Side-chain substitutions in a minibinder against a lytic transglycosylase

The target is a lytic transglycosylase from Planctomycetaceae, possibly a single domain of it.

Target sequence: MKLIYGSRWFRAKHRMTEVWDEEHAMRAHLEKRPYAVLIEDGYVLRCFLEIDRDYVGVGFLDEHKREFLSYQFQEVEAGRLFLTMANYRKFEGEGDHTIEGTTYYFRMDGGLTIETEDFSTAVVSTKKTQVNVDGNWEGYPEFGNYNSITRVNR

Starting minibinder sequence: MSKKEKYIDYYNRNSGSALISIVPEDESILEDEKFKEMLKDVIKEIKESGKLTRQVFKEYLVKYGFDVLKFKLNYVKITPEELINEFKKIINN

Predicted complex (target, then binder):
Amino acid sequence: MKLIYGSRWFRAKHRMTEVWDEEHAMRAHLEKRPYAVLIEDGYVLRCFLEIDRDYVGVGFLDEHKREFLSYQFQEVEAGRLFLTMANYRKFEGEGDHTIEGTTYYFRMDGGLTIETEDFSTAVVSTKKTQVNVDGNWEGYPEFGNYNSITRVNR
Amino acid sequence: MSKKEKYIDYYNRNSGSALISIVPEDESILEDEKFKEMLKDVIKEIKESGKLTRQVFKEYLVKYGFDVLKFKLNYVKITPEELINEFKKIINN
């Protein structure tokens, strides 16, 4: 896999706002300054990360560079991230036309709220339940090592 | 929903117009300095992308440590410029 670093991910253009070399990105990481990472697998974009101090966001990209899944992590203890939100989106056609979105809101005590939106009707349905959240914990990534937080299956 | 209503709704969510009305449970959040700083970043997002979706706004809420479930986020018919102006009113309050 190939890593590309930058200042910020530009959602509308599917590229970095400014591409950085590895040394620049490493300094940003160590100094807790915001930066972004694009991960490519062969000729295909896999995901991007937005790393900003105690926040880590991950956006997974489909073959049309659309975010079909995203994770939002918060550093809730020193060196430990908790996955607080995950969003799944279904698209119509090849454009950026969302037809359904499902959002999972996780609490550290196991509370889970699930919101599903049908974009054709604008109806939102909500379900609340309990779940084992042991798998929501991750170590804060070392620079250049993002494998664990970029797992699609959790 | 009729075919016409579906098309209009679909167009608004995906046309690049800003599509959010934000109703916090606690109106005092509108004076919170961290929330105002978040809105400054959201304005940058709107200027770059030409739109703001509920999902993107929820991501900003998480980034700044806010509880997403304490906000009601509704789609509205508003231009990006109009939405930016509403956020500026909050920032300058």

All structures and binding effects described here are predicted by computation, and none is measured.

The first trial makes the binder substitutions Val62Ile and Val68Lys. Val62, in helix 4, rests against the target's Tyr55, Gln72, Gln74 and Met85, while Val68, in a loop, touches target Tyr105. The variant is predicted to bind far worse, and no reliable complex emerges. Isoleucine may crowd a snug site, or lysine may suit a nonpolar contact poorly. The starting design remains the parent, the best design so far.

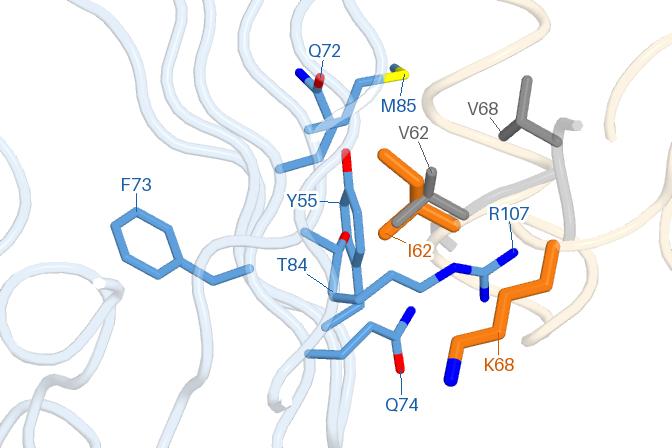
Val62Ile and Val68Lys laid onto the parent's pose near target Tyr55, Gln72, Gln74 and Met85, with old side chains gray, new ones orange and target residues blue. Each close-up shows one of several predicted models, with close polar atoms joined by dashes; the text counts only contacts that most of the models share.

The second trial pairs Lys6Phe with Glu48Lys. Lys6, in helix 1, has no lasting target contact, whereas Glu48, in helix 3, forms a salt bridge with target Arg8 and lies against Phe10. The pair is predicted to be severely damaging and is discarded. The binder's position becomes uncertain. Repulsion between the new lysine and Arg8 is plausible, although the phenylalanine may also contribute.

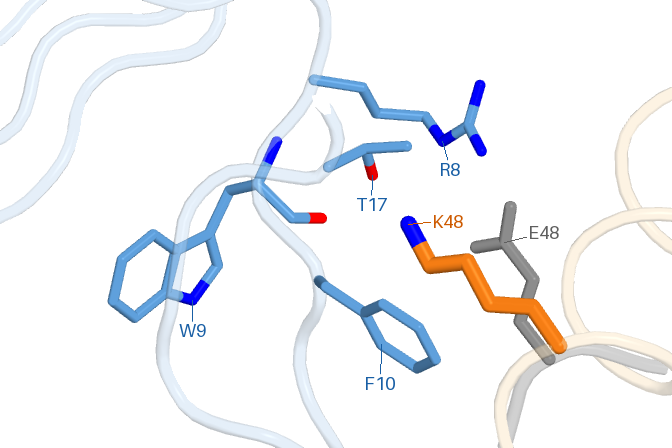
Glu48Lys laid onto the parent's pose beside target Arg8 and Phe10.

The third trial combines Lys44Glu and Gln55Leu. In the binder, Lys44 of helix 3 makes no steady contact, and Gln55 of helix 4 touches target Asn87. This design is predicted to bind better and becomes the parent. Glu44 stays out of contact, but Leu55 meets the target's Asn87, Arg89 and Phe119, and binder Lys58 gains a hydrogen bond to target Thr103. Leucine probably covers this patch more effectively than a polar amide, though the two substitutions are not tested separately.

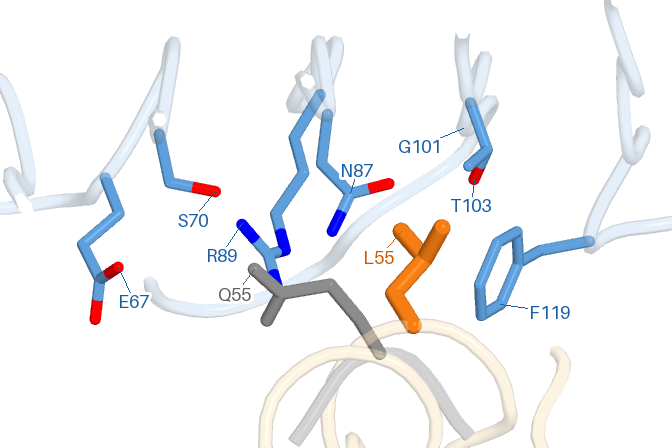
Gln55Leu among target Asn87, Arg89 and Phe119.

The fourth trial introduces Glu48Arg and Glu59Asp. Glu48 pairs with target Arg8. Glu59, in helix 4, forms salt bridges with target Arg11 and Arg89, hydrogen-bonds to Ser70 and Asn87, and touches Gln72 and Met85. Binding is predicted to be far worse, with no dependable model of the complex, and the parent stands. A positive charge again faces Arg8, but shortening so well connected a glutamate could be costly too.

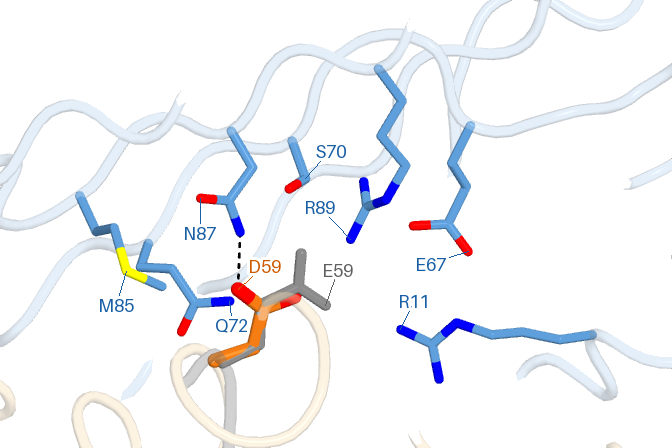
Glu59Asp with target Arg11, Ser70, Asn87 and Arg89.

The fifth trial, Ile22Pro, alters a residue in the binder's first strand that has no steady contact with the target. It is predicted to be advantageous and is carried forward. Proline makes no contact either, and binder Arg54 loses a salt bridge to target Glu115, so the contacts do not explain the gain. Proline restricts backbone motion, which might favor a useful binder conformation.

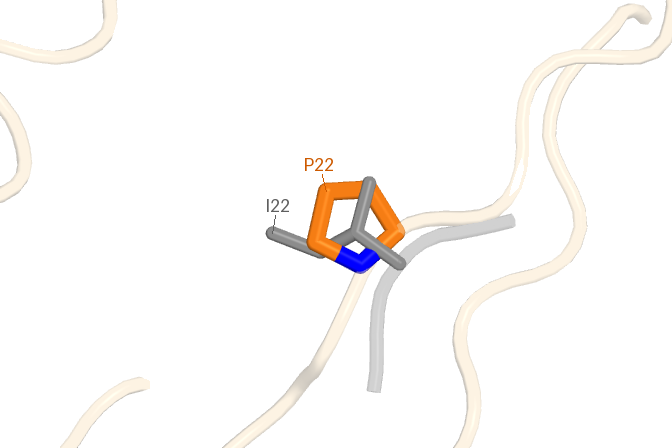
Ile22Pro, with no target residue near enough to be drawn.

The sixth trial makes Thr53Asp in the loop before helix 4, where threonine does not consistently reach the target. The variant is predicted to bind better and becomes the new parent. Asp53 forms a salt bridge with target Arg89 and leans against Phe119, while binder Glu59 gives up its own bridge to Arg89. The likely benefit is that a previously idle position now supplies this arginine's counter-charge, leaving Glu59 still paired with target Arg11.

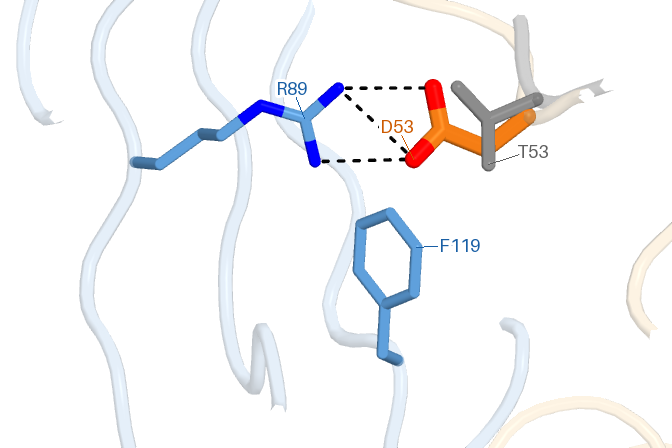
Thr53Asp beside target Arg89 and Phe119.

The seventh trial applies Asp53Lys and Lys63Tyr. Binder Asp53 pairs with target Arg89, and Lys63, in helix 4, pairs with target Asp52 and lies along Tyr55. Together they are predicted to be severely damaging, and neither is kept. No trustworthy binding arrangement is found. Lysine would bring like charge to Arg89, and tyrosine cannot balance the charge of Asp52, so either could be responsible.

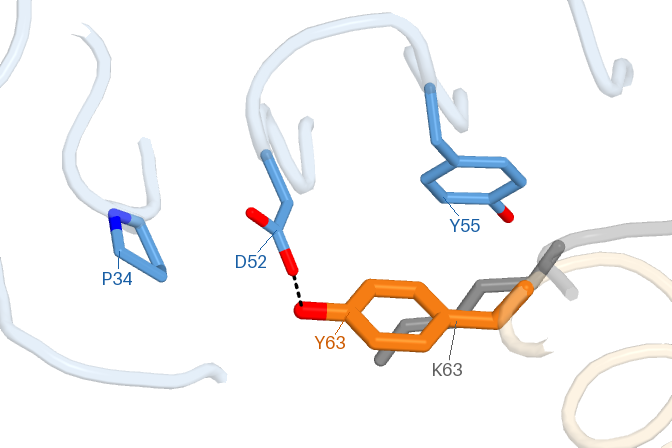
Lys63Tyr near target Pro34, Asp52 and Tyr55.

The eighth trial is Lys58Arg, in helix 4. The lysine lies across target Met85 and Thr103, hydrogen-bonds to Thr103 and forms a salt bridge with Glu115. The substitution is predicted to be tolerated, without a clear gain, so the parent keeps lysine. Arginine reproduces these interactions, which suggests that the site accepts either long side chain with a positive tip.

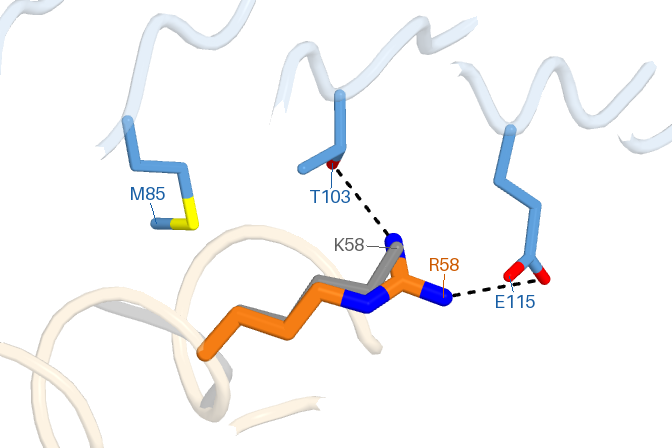
Lys58Arg with target Met85, Thr103 and Glu115.

The ninth trial joins Val56Ser and Glu59Gln, both in helix 4. Val56 only grazes target Arg89, while Glu59 pairs with target Arg11 and hydrogen-bonds to Ser70 and Asn87, close to the like charge of Glu67. The design is predicted to bind worse and is set aside. Ser56 hydrogen-bonds to Arg89, and Gln59 to Glu67 and Ser70, but Arg11 loses its bridges to both position 59 and binder Glu45. Pairing with Arg11 may matter more than relieving repulsion from Glu67, although the serine's share is unknown.

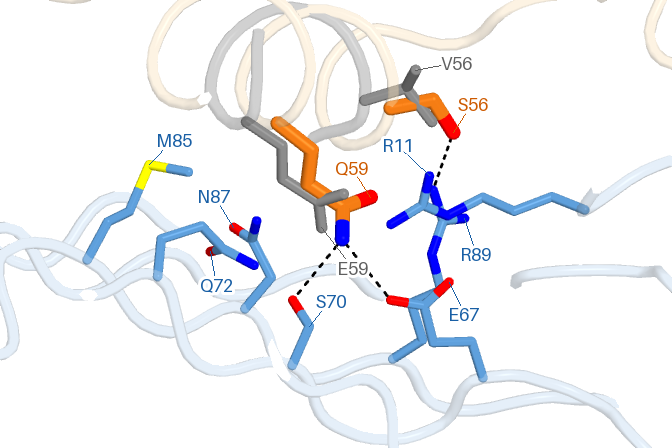
Glu59Gln and Val56Ser with target Arg11, Glu67, Ser70 and Arg89.

The tenth trial makes Arg54Gln and Lys58Met in helix 4. Arg54 forms a salt bridge with target Glu117 and touches Val124, and Lys58 pairs with target Glu115. The variant is predicted to bind far worse and is dropped. It has no convincing placement on the target. Both replacements are neutral, so the probable cause is lost charge pairing with these neighboring glutamates, in proportions this trial cannot resolve.

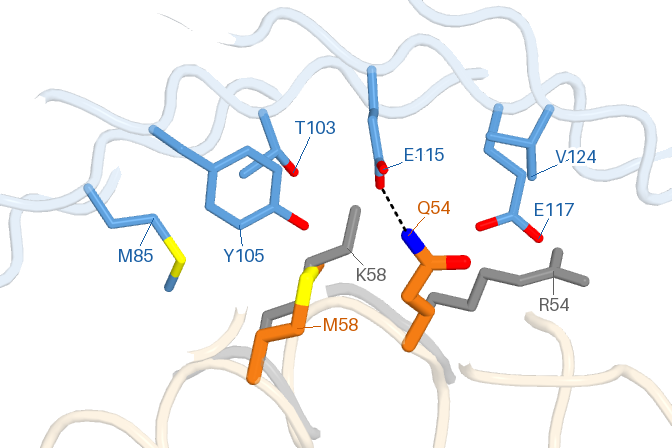
Arg54Gln and Lys58Met facing target Glu115, Glu117 and Val124.

The eleventh trial brings Glu48Leu and Ser49Asn into helix 3. Glu48 contacts target Arg8 and Phe10, and Ser49 just brushes Ala12. Predicted binding is about the same, and the parent is retained. Leu48 sits against target Phe10 and Thr17, Asn49 hydrogen-bonds to the backbone of Ala12, and binder Asp41 takes over the salt bridge to Arg8. An acid at position 48 thus seems dispensable when other contacts compensate. The earlier lysine and arginine differ from leucine in adding a potentially repulsive charge.

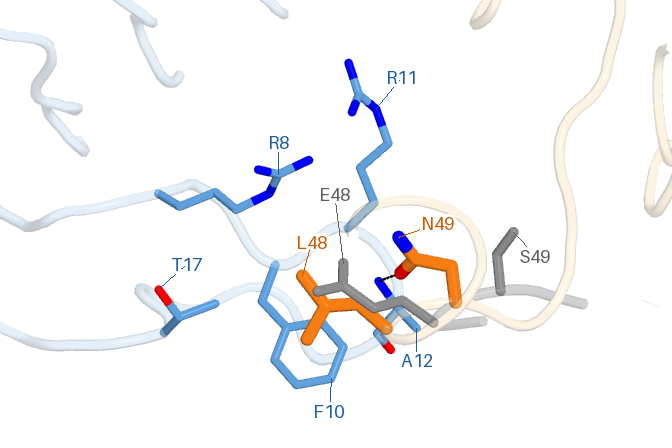
Glu48Leu and Ser49Asn near target Arg8, Phe10, Ala12 and Thr17.

The twelfth trial changes two binder loop residues with Lys51Arg and Leu69Glu. Lys51 pairs with target Asp96, and Leu69 rests on target Tyr105 and Thr113. The combination is predicted to be severely damaging and is not adopted. Arg51 preserves its salt bridge. Glu69 leaves the leucine's patch to pair with target Lys128, and binder Lys58 no longer lies against Met85 and Thr103. Loss of the leucine's nonpolar fit is the likelier cause, though it is not isolated.

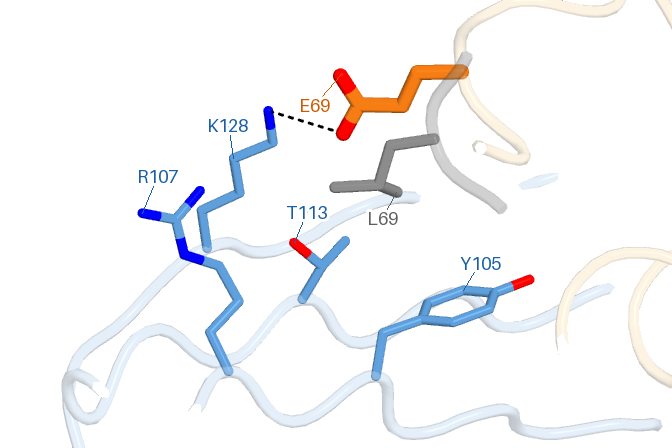
Leu69Glu with target Tyr105, Thr113 and Lys128.

The thirteenth trial, Tyr75Arg, replaces a residue in the binder's second strand that touches and hydrogen-bonds to target Glu117. It is predicted to be tolerated, leaving the parent unchanged. Arg75 forms a salt bridge with Glu117, hydrogen-bonds to the backbone of target Phe119 and touches Ala122. Since binder Arg54 already pairs with Glu117 in the parent, another positive partner may add little.

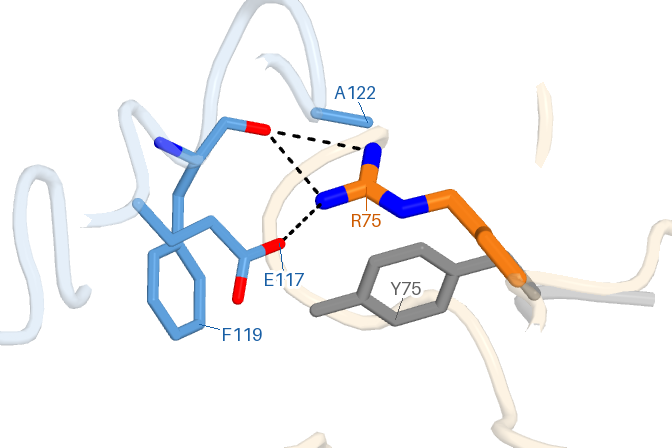
Tyr75Arg beside target Glu117, Phe119 and Ala122.

The fourteenth trial makes Tyr10Ala in helix 1, where the tyrosine lies against target Ser120. The variant is predicted to bind about as well as the parent, which stays in place. Alanine has no steady target contact, so the ring's interaction with Ser120 probably contributes little.

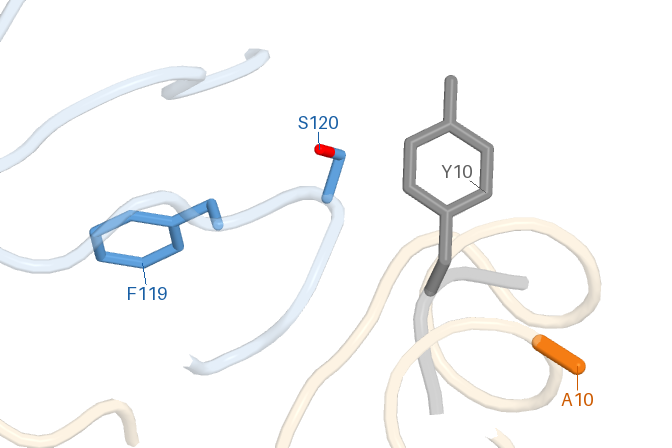
Tyr10Ala near target Phe119 and Ser120.

The fifteenth trial makes Glu59Asp alone. The glutamate reaches target Arg11, Ser70 and Asn87 while lying against Gln72 and Met85. This substitution is predicted to be damaging, and glutamate is retained. Aspartate keeps the salt bridge and hydrogen bonds but loses Met85, and the binder shifts. Its Glu45 and Glu48 lose their bridges to target Arg11 and Arg8, respectively, and its Val62 no longer rests against target Gln74. The shorter side chain apparently holds its partners at the expense of the surrounding fit. With the glutamine variant, this suggests that both length and charge matter here.

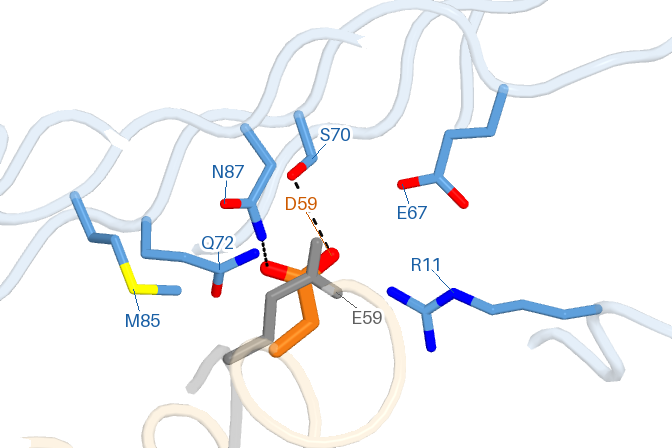
Glu59Asp among target Arg11, Ser70, Gln72, Met85 and Asn87.

The sixteenth trial is Arg54Lys. The binder's arginine pairs with target Glu117 and touches both that residue and Val124. The variant is predicted to bind worse and is not kept. Lysine maintains the salt bridge but no longer contacts Val124. Positive charge alone therefore seems insufficient, and the longer reach and broad guanidinium group of arginine probably fit the surface better.

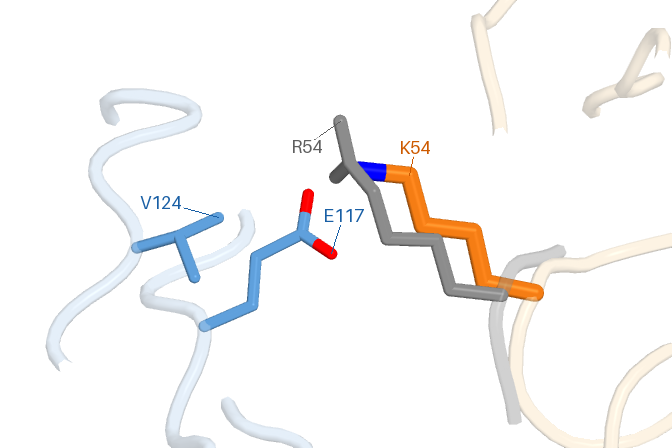
Arg54Lys with target Glu117 and Val124.

The seventeenth trial combines Arg13Tyr and Leu69Trp. Arg13, in helix 1, scarcely reaches target Thr121, and Leu69 sits on target Tyr105 and Thr113. Binding is predicted to be far worse, so the parent stands. Tyr13 meets target Phe119 and Ser120, and Trp69 keeps the leucine's partners. Elsewhere, however, binder Glu48 loses its bridge to Arg8, Glu59 its contact with Met85, and Val62 its packing against Gln74. Either bulky ring could be disturbing the fit of the helices.

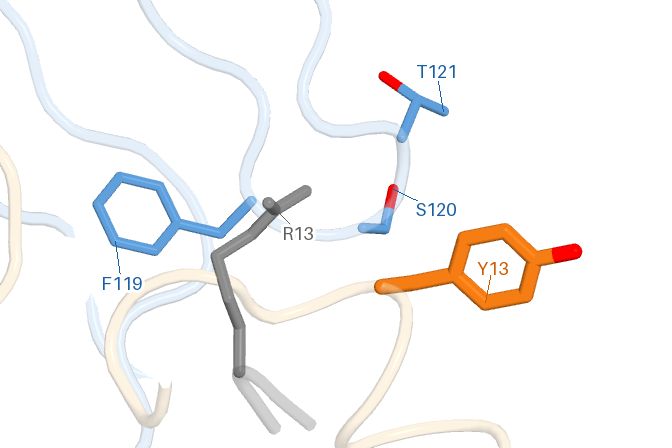
Arg13Tyr, with the old binder laid onto the new pose, near target Phe119, Ser120 and Thr121.

The best design overall is the one from the sixth trial, carrying Lys44Glu, Gln55Leu, Ile22Pro and Thr53Asp. It is predicted to bind far better than the starting design, and its interface is modelled with confidence.

Final minibinder sequence: MSKKEKYIDYYNRNSGSALISPVPEDESILEDEKFKEMLKDVIEEIKESGKLDRLVFKEYLVKYGFDVLKFKLNYVKITPEELINEFKKIINN

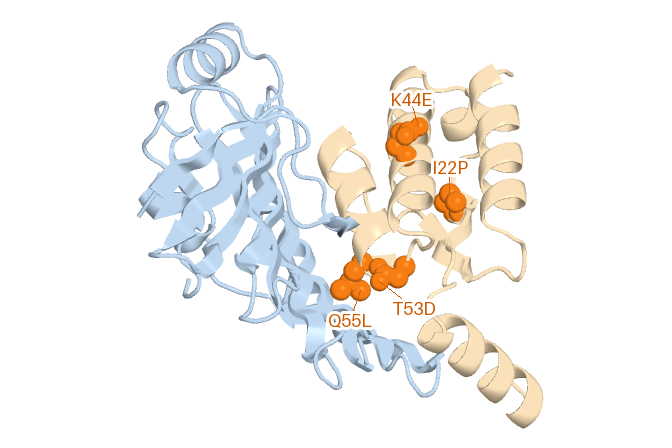
The final complex, with the target pale blue, the binder pale orange and side chains that differ from the start as orange spheres.

For this target, the predictions favor an interface carried by binder helix 4 and its flanking loops, with side chains matched in reach as well as charge. Single substitutions support aspartate at binder position 53 for target Arg89, arginine at 54 for Glu117 and Val124, and glutamate at 59 for Arg11, Ser70 and Met85. Either lysine or arginine serves at 58, opposite Glu115. Proline at 22 is favored without touching the target.

Paired substitutions give less certain support to leucine at binder position 55 over target Asn87 and Arg89, valine at 62 against Gln74 and Met85, lysine at 63 beside Asp52, and modest nonpolar residues at 68 and 69 on Tyr105. Binder positions 10 and 75 appear more permissive, as do 48 and 49 when changed together to leucine and asparagine. The predictions argue against shortening the side chains at 54 or 59 and, more tentatively, against positive charge at 48 or 53, neutralizing 54 and 58 together, neutralizing 59, and placing an acid or a bulky ring at 69.